Engineer: The target is the phage gp6-like head-tail connector protein from Eubacteriales: MENILSEVKLSLGLSSSDKDELLLSLIGRWAQRVLNHINEKQLPAELEYIVTELTIARYNQLGSEGLNSENSDGVNISYNTNLLSLYTKDLDKWIKDNKTQSNSRVRMRLI

The starting nanobody, numbered sequentially along its chain, is: QVQLQESGGGLVQAGGSLRLSCAASGNPFSLVLLGWYRQAPGKEREFVAAILNSGTTFYADSVKGRFTISRDNAKNTVYLQMNSLKPEDTAVYYCASFDSGYWGQGTQVTVSS

Predicted structure:
Amino acid sequence: MENILSEVKLSLGLSSSDKDELLLSLIGRWAQRVLNHINEKQLPAELEYIVTELTIARYNQLGSEGLNSENSDGVNISYNTNLLSLYTKDLDKWIKDNKTQSNSRVRMRLI
Amino acid sequence: QVQLQESGGGLVQAGGSLRLSCAASGNPFSLVLLGWYRQAPGKEREFVAAILNSGTTFYADSVKGRFTISRDNAKNTVYLQMNSLKPEDTAVYYCASFDSGYWGQGTQVTVSS
């Protein structure tokens, strides 16, 4: 039961459609980046939570960047930090479990 | 980078049906989340439906049960089947790539009462 948009809106306390276009844009971009990382063409259902969590985080980050000068009080904490890097271990584990079979798939490298 | 071409709009009686199509092309990672929004005269743009390349669908509450979004990944074509149309569905419907921020020229849907 994984309507990403519904879960994001629930977490953000949003009940209207006012932000749906923005949220779907963020969802699409995070899904694209996850797919790039795992080198796949379809977003696996078991990784949808990552897109959900990244969307929530980015939405909150955007709110901070534009709305409250107090949050920028001498702090240049980059809300532009690569949020995807927070999930590298999860993504690499998914890759290990789903693409690299432990007994067979060794890629030769030229040295 | 992304090209989106809508078709299938027109005039239809209330209770009727239309099917919109969107031919999409470009970088495959810009075609991950495709869908539709609409804008009626004097109103804000409104999300209608979207579909991931995995097949996961999203619908606005106002169209659930009446509209069905689908896609053919081999053709990169997205479809919106609109049934039980109401006058309040009258709008310009835009195909969108939500992951890239591009949208098409729009197709007019007019539902007469």

Analyst: All structures and outcomes here come from a prediction model and may differ from real binding.

Engineer: The first design mutates the binder's Phe29 to Ser in CDR1. The ring rests against the target's Gln32, Leu35 and Asn36, while the backbone hydrogen-bonds to Gln32. What happens?

Analyst: Predicted affinity rises, and this becomes the incumbent. Ser29 keeps only the backbone bond. The contacts don't explain the gain, though a bulky ring may suit this partly polar stretch of helix poorly.

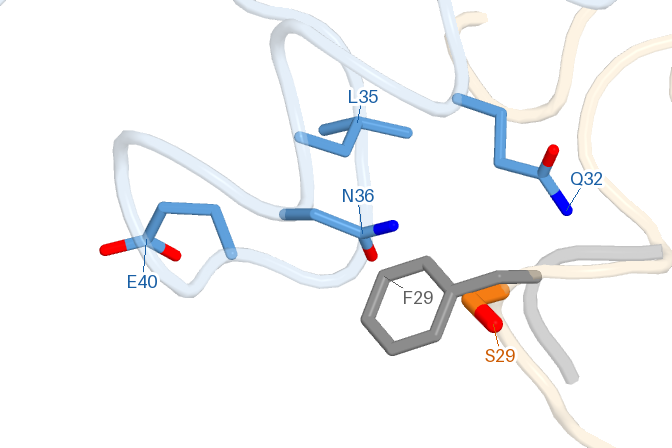
Phe29 to Ser beside target Gln32, Leu35 and Asn36, with the old side chain gray, the new one orange and the target's residues blue. These views use one predicted model apiece and draw its polar contacts as dashes; only those that persist from model to model count as bonds in the text.

Engineer: What about Asn53 to Ser in CDR2? The asparagine hydrogen-bonds to the backbone of Lys41 and Leu43 in a target loop and touches Gln42.

Analyst: The modelled interaction gets weaker, so Asn53 stays. Serine retains just the Lys41 bond, probably because its short hydroxyl side chain cannot span the loop as the amide does.

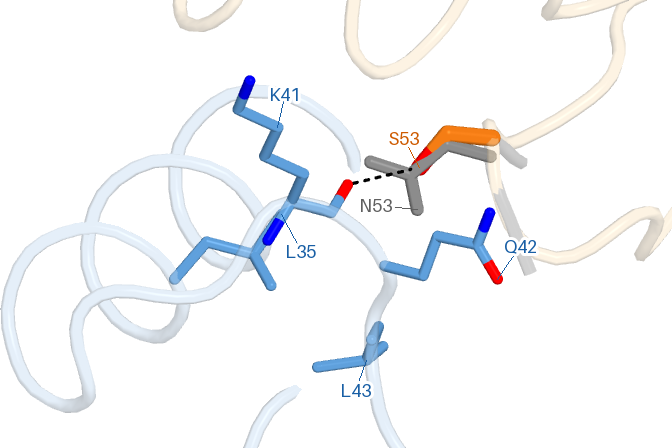
Asn53 to Ser near target Lys41, Gln42 and Leu43.

Engineer: Also in CDR2, Thr56 hydrogen-bonds to the target's Glu48. How does Thr56 to Arg fare?

Analyst: It is less likely to bind, by the model, and is dropped. No reliable placement emerges. Arginine complements glutamate in charge, but may be too long for a spot that threonine already reaches.

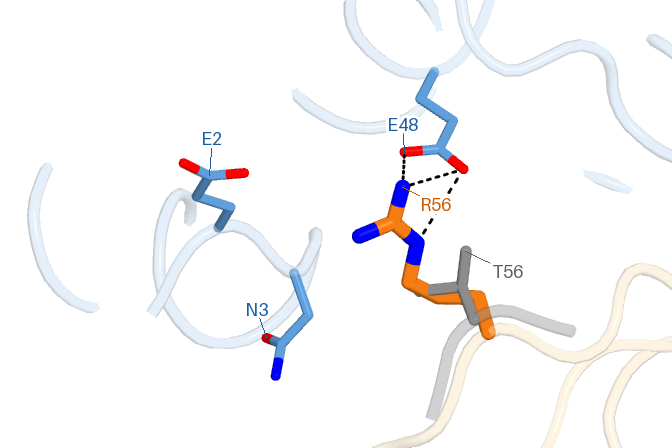
Thr56 to Arg near target Asn3 and Glu48.

Engineer: And Ser30 to Leu, where the CDR1 serine only grazes the target's Gln32?

Analyst: Predicted affinity is essentially unchanged, and Ser30 remains. Leucine also just brushes Gln32, so its extra hydrophobic surface seems to find nothing to cover.

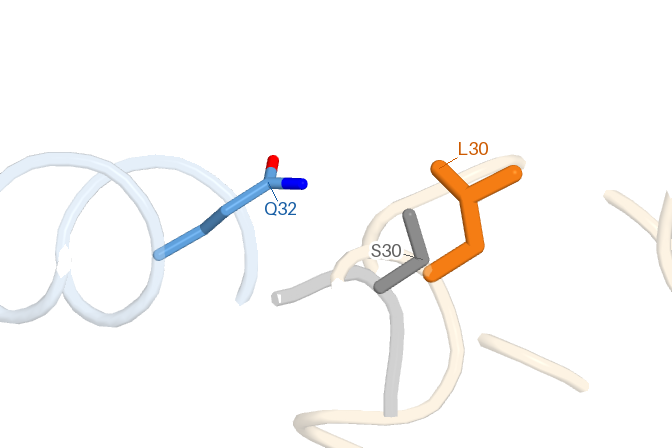
Ser30 to Leu beside target Gln32.

Engineer: In CDR3, Asp99 lies against the target's Gly28. What does Asp99 to Ala do?

Analyst: The modelled interaction gets much stronger, giving a new incumbent. Ala99 touches both Gly28 and Gln32. In CDR1, Pro28 now meets the target's Lys41, and Ser29 trades its backbone bond for contact with Gln32 and Leu35. Glycine leaves the helix surface bare, and holding a carboxylate against it probably costs hydration without supplying a partner.

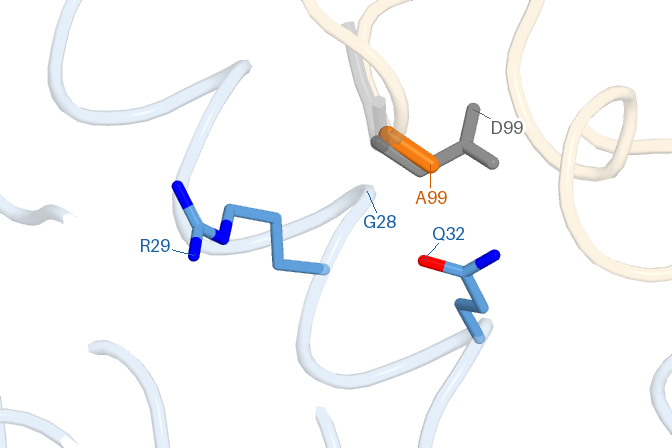
Asp99 to Ala near target Gly28, Arg29 and Gln32.

Engineer: Take Ser29 to Ala, Thr56 to Ile and Ala99 to Glu together. In the incumbent, Ser29 touches the target's Gln32 and Leu35 and hydrogen-bonds to Asn36. Thr56 touches Asn3 and bonds to Glu48, and Ala99 meets Gly28 and Gln32.

Analyst: Predicted affinity falls sharply, and none is kept. Ala29 only skims Gln32, Ile56 touches Asn3, Ile4 and Glu48 without a hydrogen bond, and Glu99 lies against the target's Gly28 and Arg29. Losing the hydroxyls or restoring a negative charge could each hurt, but the effects cannot be separated.

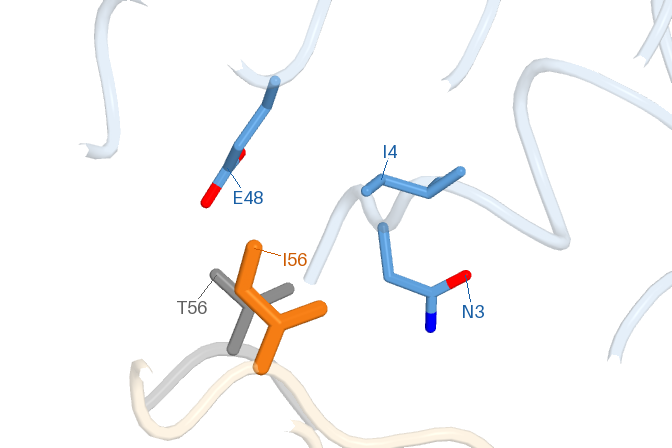
Thr56 to Ile near target Asn3, Ile4 and Glu48.

Engineer: How about Asn53 to Thr, Thr56 to Ser and Ala99 to Ser? The old residues engage the target's Lys41 to Leu43 loop, Asn3 and Glu48, and Gly28 and Gln32, respectively.

Analyst: This design is far less likely to bind, by the model, so the incumbent stands. Thr53 touches Gln42 without the loop bonds, Ser56 hardly reaches Glu48, and Ser99 keeps only Gly28. Several modest losses plausibly add up.

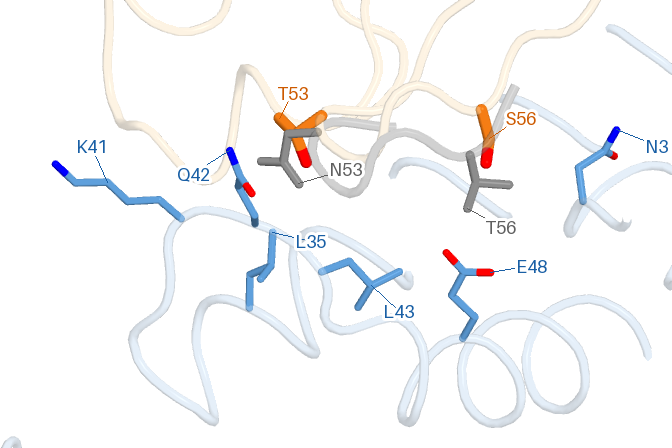
Asn53 to Thr and Thr56 to Ser near target Asn3, Lys41, Gln42, Leu43 and Glu48.

Engineer: Another design combines Pro28 to Thr, Thr56 to Asn and Ala99 to Ser. Pro28 rests on the target's Lys41, Thr56 engages Asn3 and Glu48, and Ala99 touches Gly28 and Gln32.

Analyst: The modelled interaction weakens greatly, and the set is discarded. Asn56 preserves the Glu48 bond, but Thr28 makes no lasting contact and Ser99 loses Gln32. The binder's Ser29 and Ser30 also lose their bonds to Asn36 and Gln32. CDR1 may loosen without proline's rigidity, though no mutation is isolated.

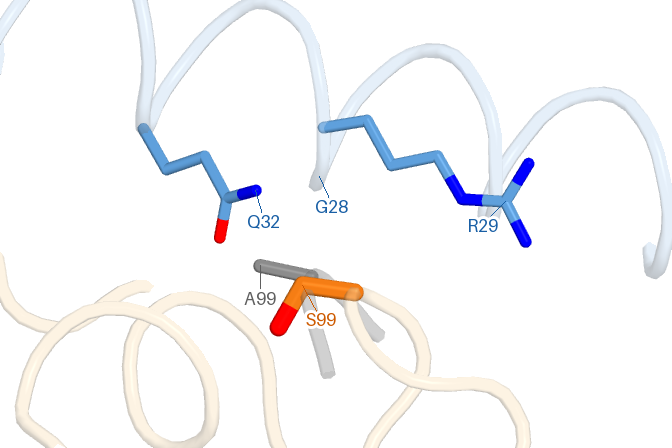
Ala99 to Ser near target Gly28, Arg29 and Gln32.

Engineer: Phe98 in CDR3 sits against the target's Leu24. What comes of Phe98 to Tyr?

Analyst: The model finds it about as likely to bind, so Phe98 stays. Tyrosine makes the same contact, suggesting that the ring does the work and the hydroxyl is simply tolerated.

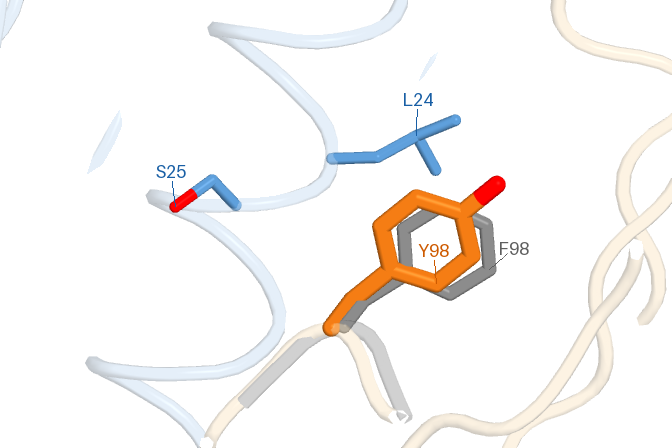
Phe98 to Tyr beside target Leu24 and Ser25.

Engineer: Within CDR1, consider Ser29 to Val, Ser30 to Gly and Leu33 to Ile. Ser29 engages the target's Gln32, Leu35 and Asn36, Ser30 hydrogen-bonds to Gln32, and Leu33 covers Leu24, Ile27 and Gly28.

Analyst: There is a large fall in predicted affinity, and the incumbent holds. The model cannot place this binder with confidence, so any reason is tentative. Both hydroxyls disappear, and isoleucine's branch near the backbone may fit the helix poorly.

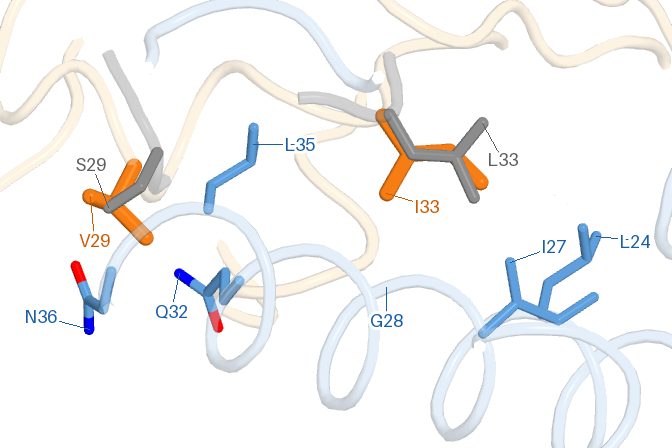
Leu33 to Ile and Ser29 to Val near target Leu24, Ile27, Gly28, Gln32, Leu35 and Asn36.

Engineer: What does Asn53 to Ser do now that Ala99 is present? The asparagine still bonds to the target's Lys41 and Leu43 backbone and touches Gln42.

Analyst: Predicted affinity falls again, and Asn53 is retained. Serine holds Lys41 and Gln42 but loses the Leu43 bond, and the binder's Leu52 loses contact with Leu43 too. That end of the target loop appears less well anchored.

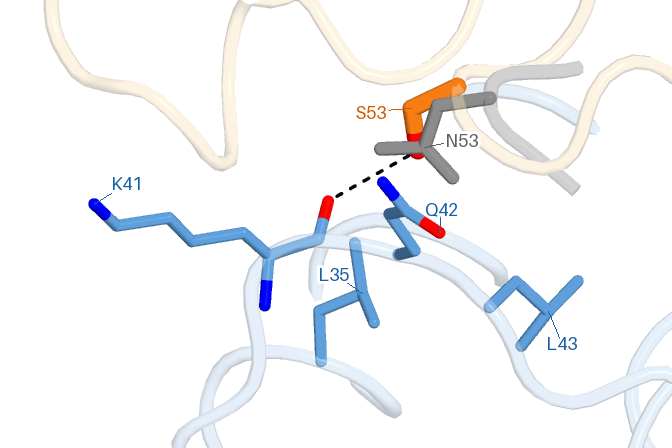
Asn53 to Ser beside target Leu35, Lys41, Gln42 and Leu43.

Engineer: Next come Val32 to Tyr, Leu33 to Trp and Thr57 to Glu. Val32 touches the target's Ala31, Gln32 and Leu35, Leu33 covers Leu24, Ile27 and Gly28, and Thr57's backbone hydrogen-bonds to Asn3.

Analyst: By the model, binding becomes much less likely, and all are rejected. No dependable arrangement is found. Large aromatics may crowd the helix where smaller aliphatic side chains fit, though this design cannot apportion the loss.

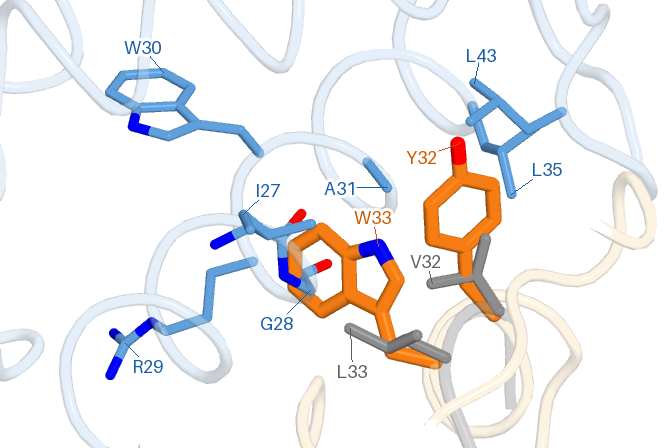
Leu33 to Trp and Val32 to Tyr, laid onto the incumbent's pose, near target Ile27, Gly28, Ala31 and Leu35.

Engineer: And Pro28 to Thr, Ser54 to Lys and Phe58 to Pro? Pro28 touches the target's Lys41. In CDR2, Ser54 hydrogen-bonds to Glu48, and Phe58 lies across Asn3, Ile4, Leu5 and Leu24.

Analyst: The modelled interaction is far weaker, so nothing carries forward. The binder's position is uncertain. Replacing a broad ring with proline could uncover the hydrophobic patch and distort the backbone, but the other mutations may contribute.

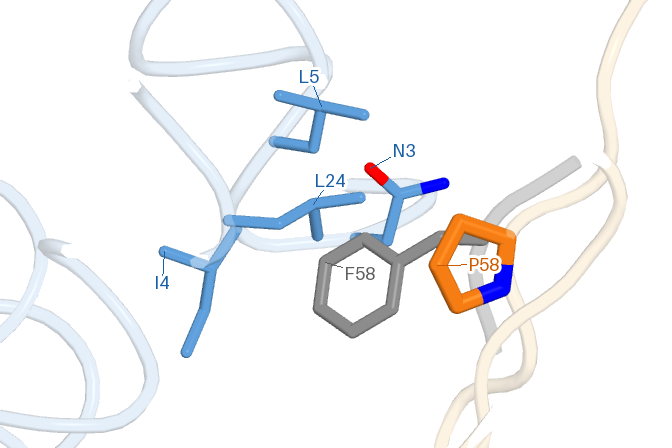
Phe58 to Pro near target Asn3, Ile4, Leu5 and Leu24.

Engineer: Now take Asn53 to Ser, Phe98 to Tyr and Ala99 to Asn. Asn53 holds the target's Lys41 to Leu43 loop, Phe98 touches Leu24, and Ala99 meets Gly28 and Gln32.

Analyst: Predicted affinity rises, and all three enter the incumbent. Ser53 bonds only to Lys41, and Tyr98 stays on Leu24. Asn99 touches the target's Gly28 and Arg29 and hydrogen-bonds to Gln32. Elsewhere, Ser54 picks up Gln42, Pro28 leaves Lys41, and Ser29 returns to just its backbone bond with Gln32.

Since Ser53 alone hurts and Tyr98 alone is neutral, the likeliest contributor is Asn99, which offers a hydrogen bond without aspartate's charge. It never appears alone, so that remains an inference.

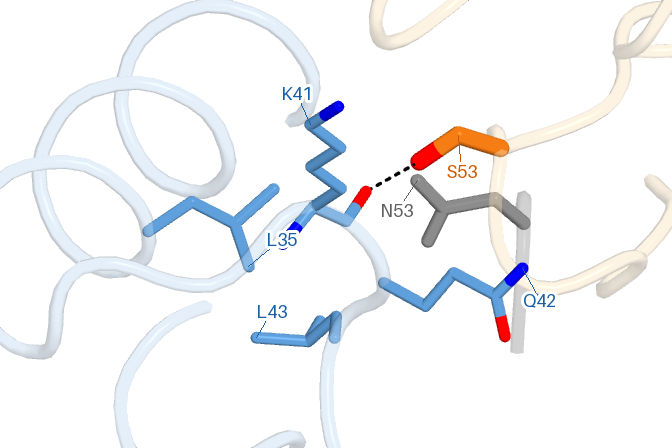
Asn53 to Ser near target Leu35, Lys41, Gln42 and Leu43.

Engineer: Leu33 now touches the target's Leu24 and Gly28. What about Leu33 to Phe?

Analyst: This mutation alone makes the modelled interaction much weaker, with no trustworthy placement, and Leu33 stays. The designs carrying Ile or Trp here also fare badly, which suggests the site needs leucine's shape as well as its hydrophobicity.

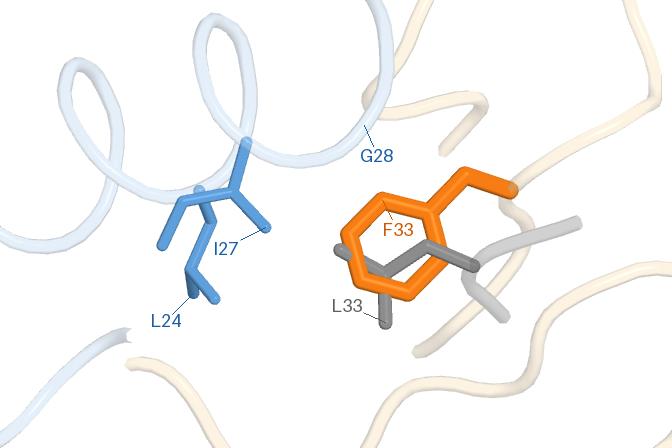
Leu33 to Phe near target Leu24, Ile27 and Gly28.

Engineer: How does Thr57 to Glu fare by itself? The threonine makes only glancing contact with the target's Asn3.

Analyst: Predicted affinity holds roughly level, and Thr57 is kept. Glu57 bonds to Asn3 through its backbone, so the side chain probably matters little. That points toward the aromatics at binder positions 32 and 33 as the trouble in the earlier combination.

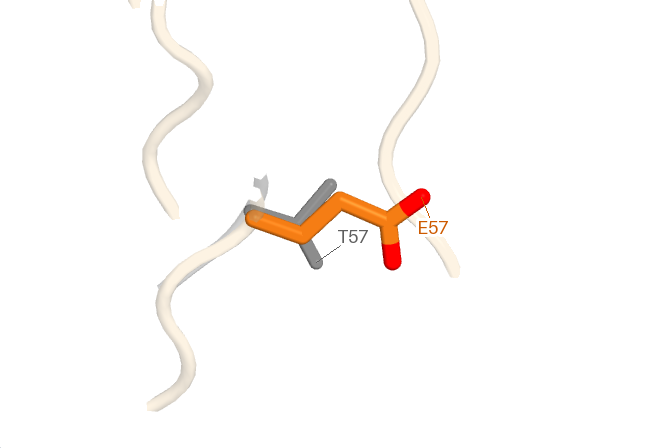
Thr57 to Glu, with no target residue close enough to be drawn.

Engineer: Consider Leu52 to Glu, Thr57 to Arg and Tyr98 to Glu. In CDR2, Leu52 brushes the target's Ile4, Ala31 and Leu43, and Thr57 skims Asn3. Tyr98 rests on Leu24.

Analyst: The design is much less likely to bind, by the model, and is set aside. Its docking is unresolved. Both glutamates would put charge against hydrophobic surface, a plausible penalty, though neither is tested separately.

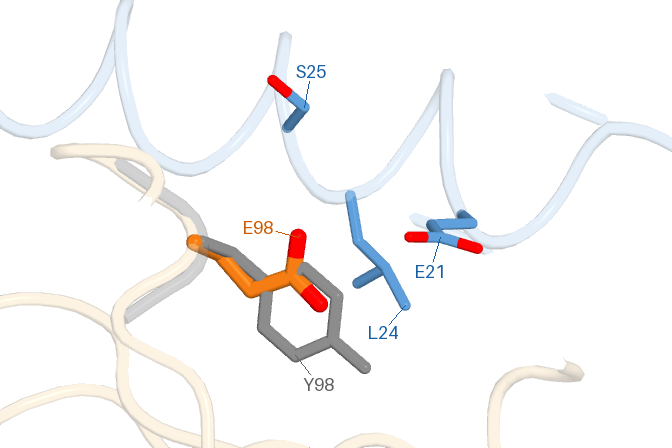
Tyr98 to Glu, laid onto the incumbent's pose, near target Glu21, Leu24 and Ser25.

Engineer: What about Phe58 to Asn, where the ring spans the target's Asn3, Ile4, Leu5 and Leu24?

Analyst: Predicted affinity drops steeply, so Phe58 remains. The model settles on no convincing complex. A small polar amide probably cannot cover this largely hydrophobic patch, consistent with the design carrying proline here.

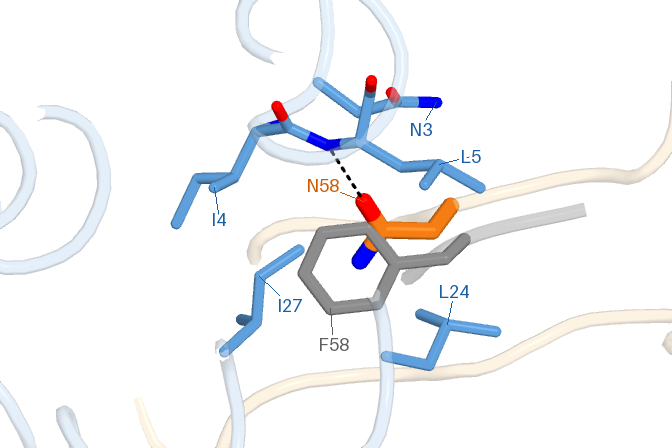
Phe58 to Asn near target Asn3, Ile4, Leu5, Leu24 and Ile27.

Engineer: Which design is best overall?

Analyst: The one carrying Phe29 to Ser, Asn53 to Ser, Phe98 to Tyr and Asp99 to Asn. Its predicted affinity is far above the start's, and its interface is modelled with confidence.

Its sequence is: QVQLQESGGGLVQAGGSLRLSCAASGNPSSLVLLGWYRQAPGKEREFVAAILSSGTTFYADSVKGRFTISRDNAKNTVYLQMNSLKPEDTAVYYCASYNSGYWGQGTQVTVSS

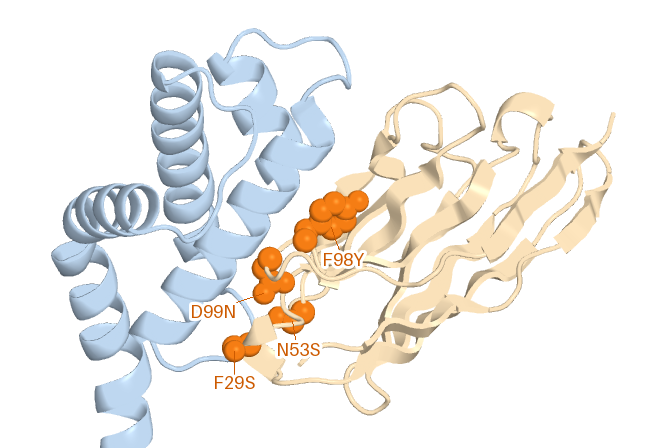
The whole final complex, with the target pale blue, the binder pale orange and side chains that differ from the start as orange spheres.

Engineer: What does this target want from a binder?

Analyst: The predictions favor a fitted hydrophobic core around the target's Leu24: leucine at binder position 33, phenylalanine at 58 reaching Ile4 and Leu5, and Phe or Tyr at 98. The binder's Val32 covers Ala31, Gln32 and Leu35. In the framework, Phe47 also meets Leu24 and Arg45 forms a salt bridge with Glu21, though neither is varied.

Around that core, they favor compact, uncharged side chains: serine at binder position 29, Ala or Asn at 99 facing Gly28 and Gln32, and threonine at 56 bonding to Glu48. Position 53 needs to hydrogen-bond to the target's loop backbone, and asparagine beats serine in direct comparisons, even though the best design carries serine. Positions 30 and 57 tolerate the single mutations tried.

The predictions argue against aspartate at 99, arginine at 56, aromatic bulk at 29 or 33, and giving up the ring at 58.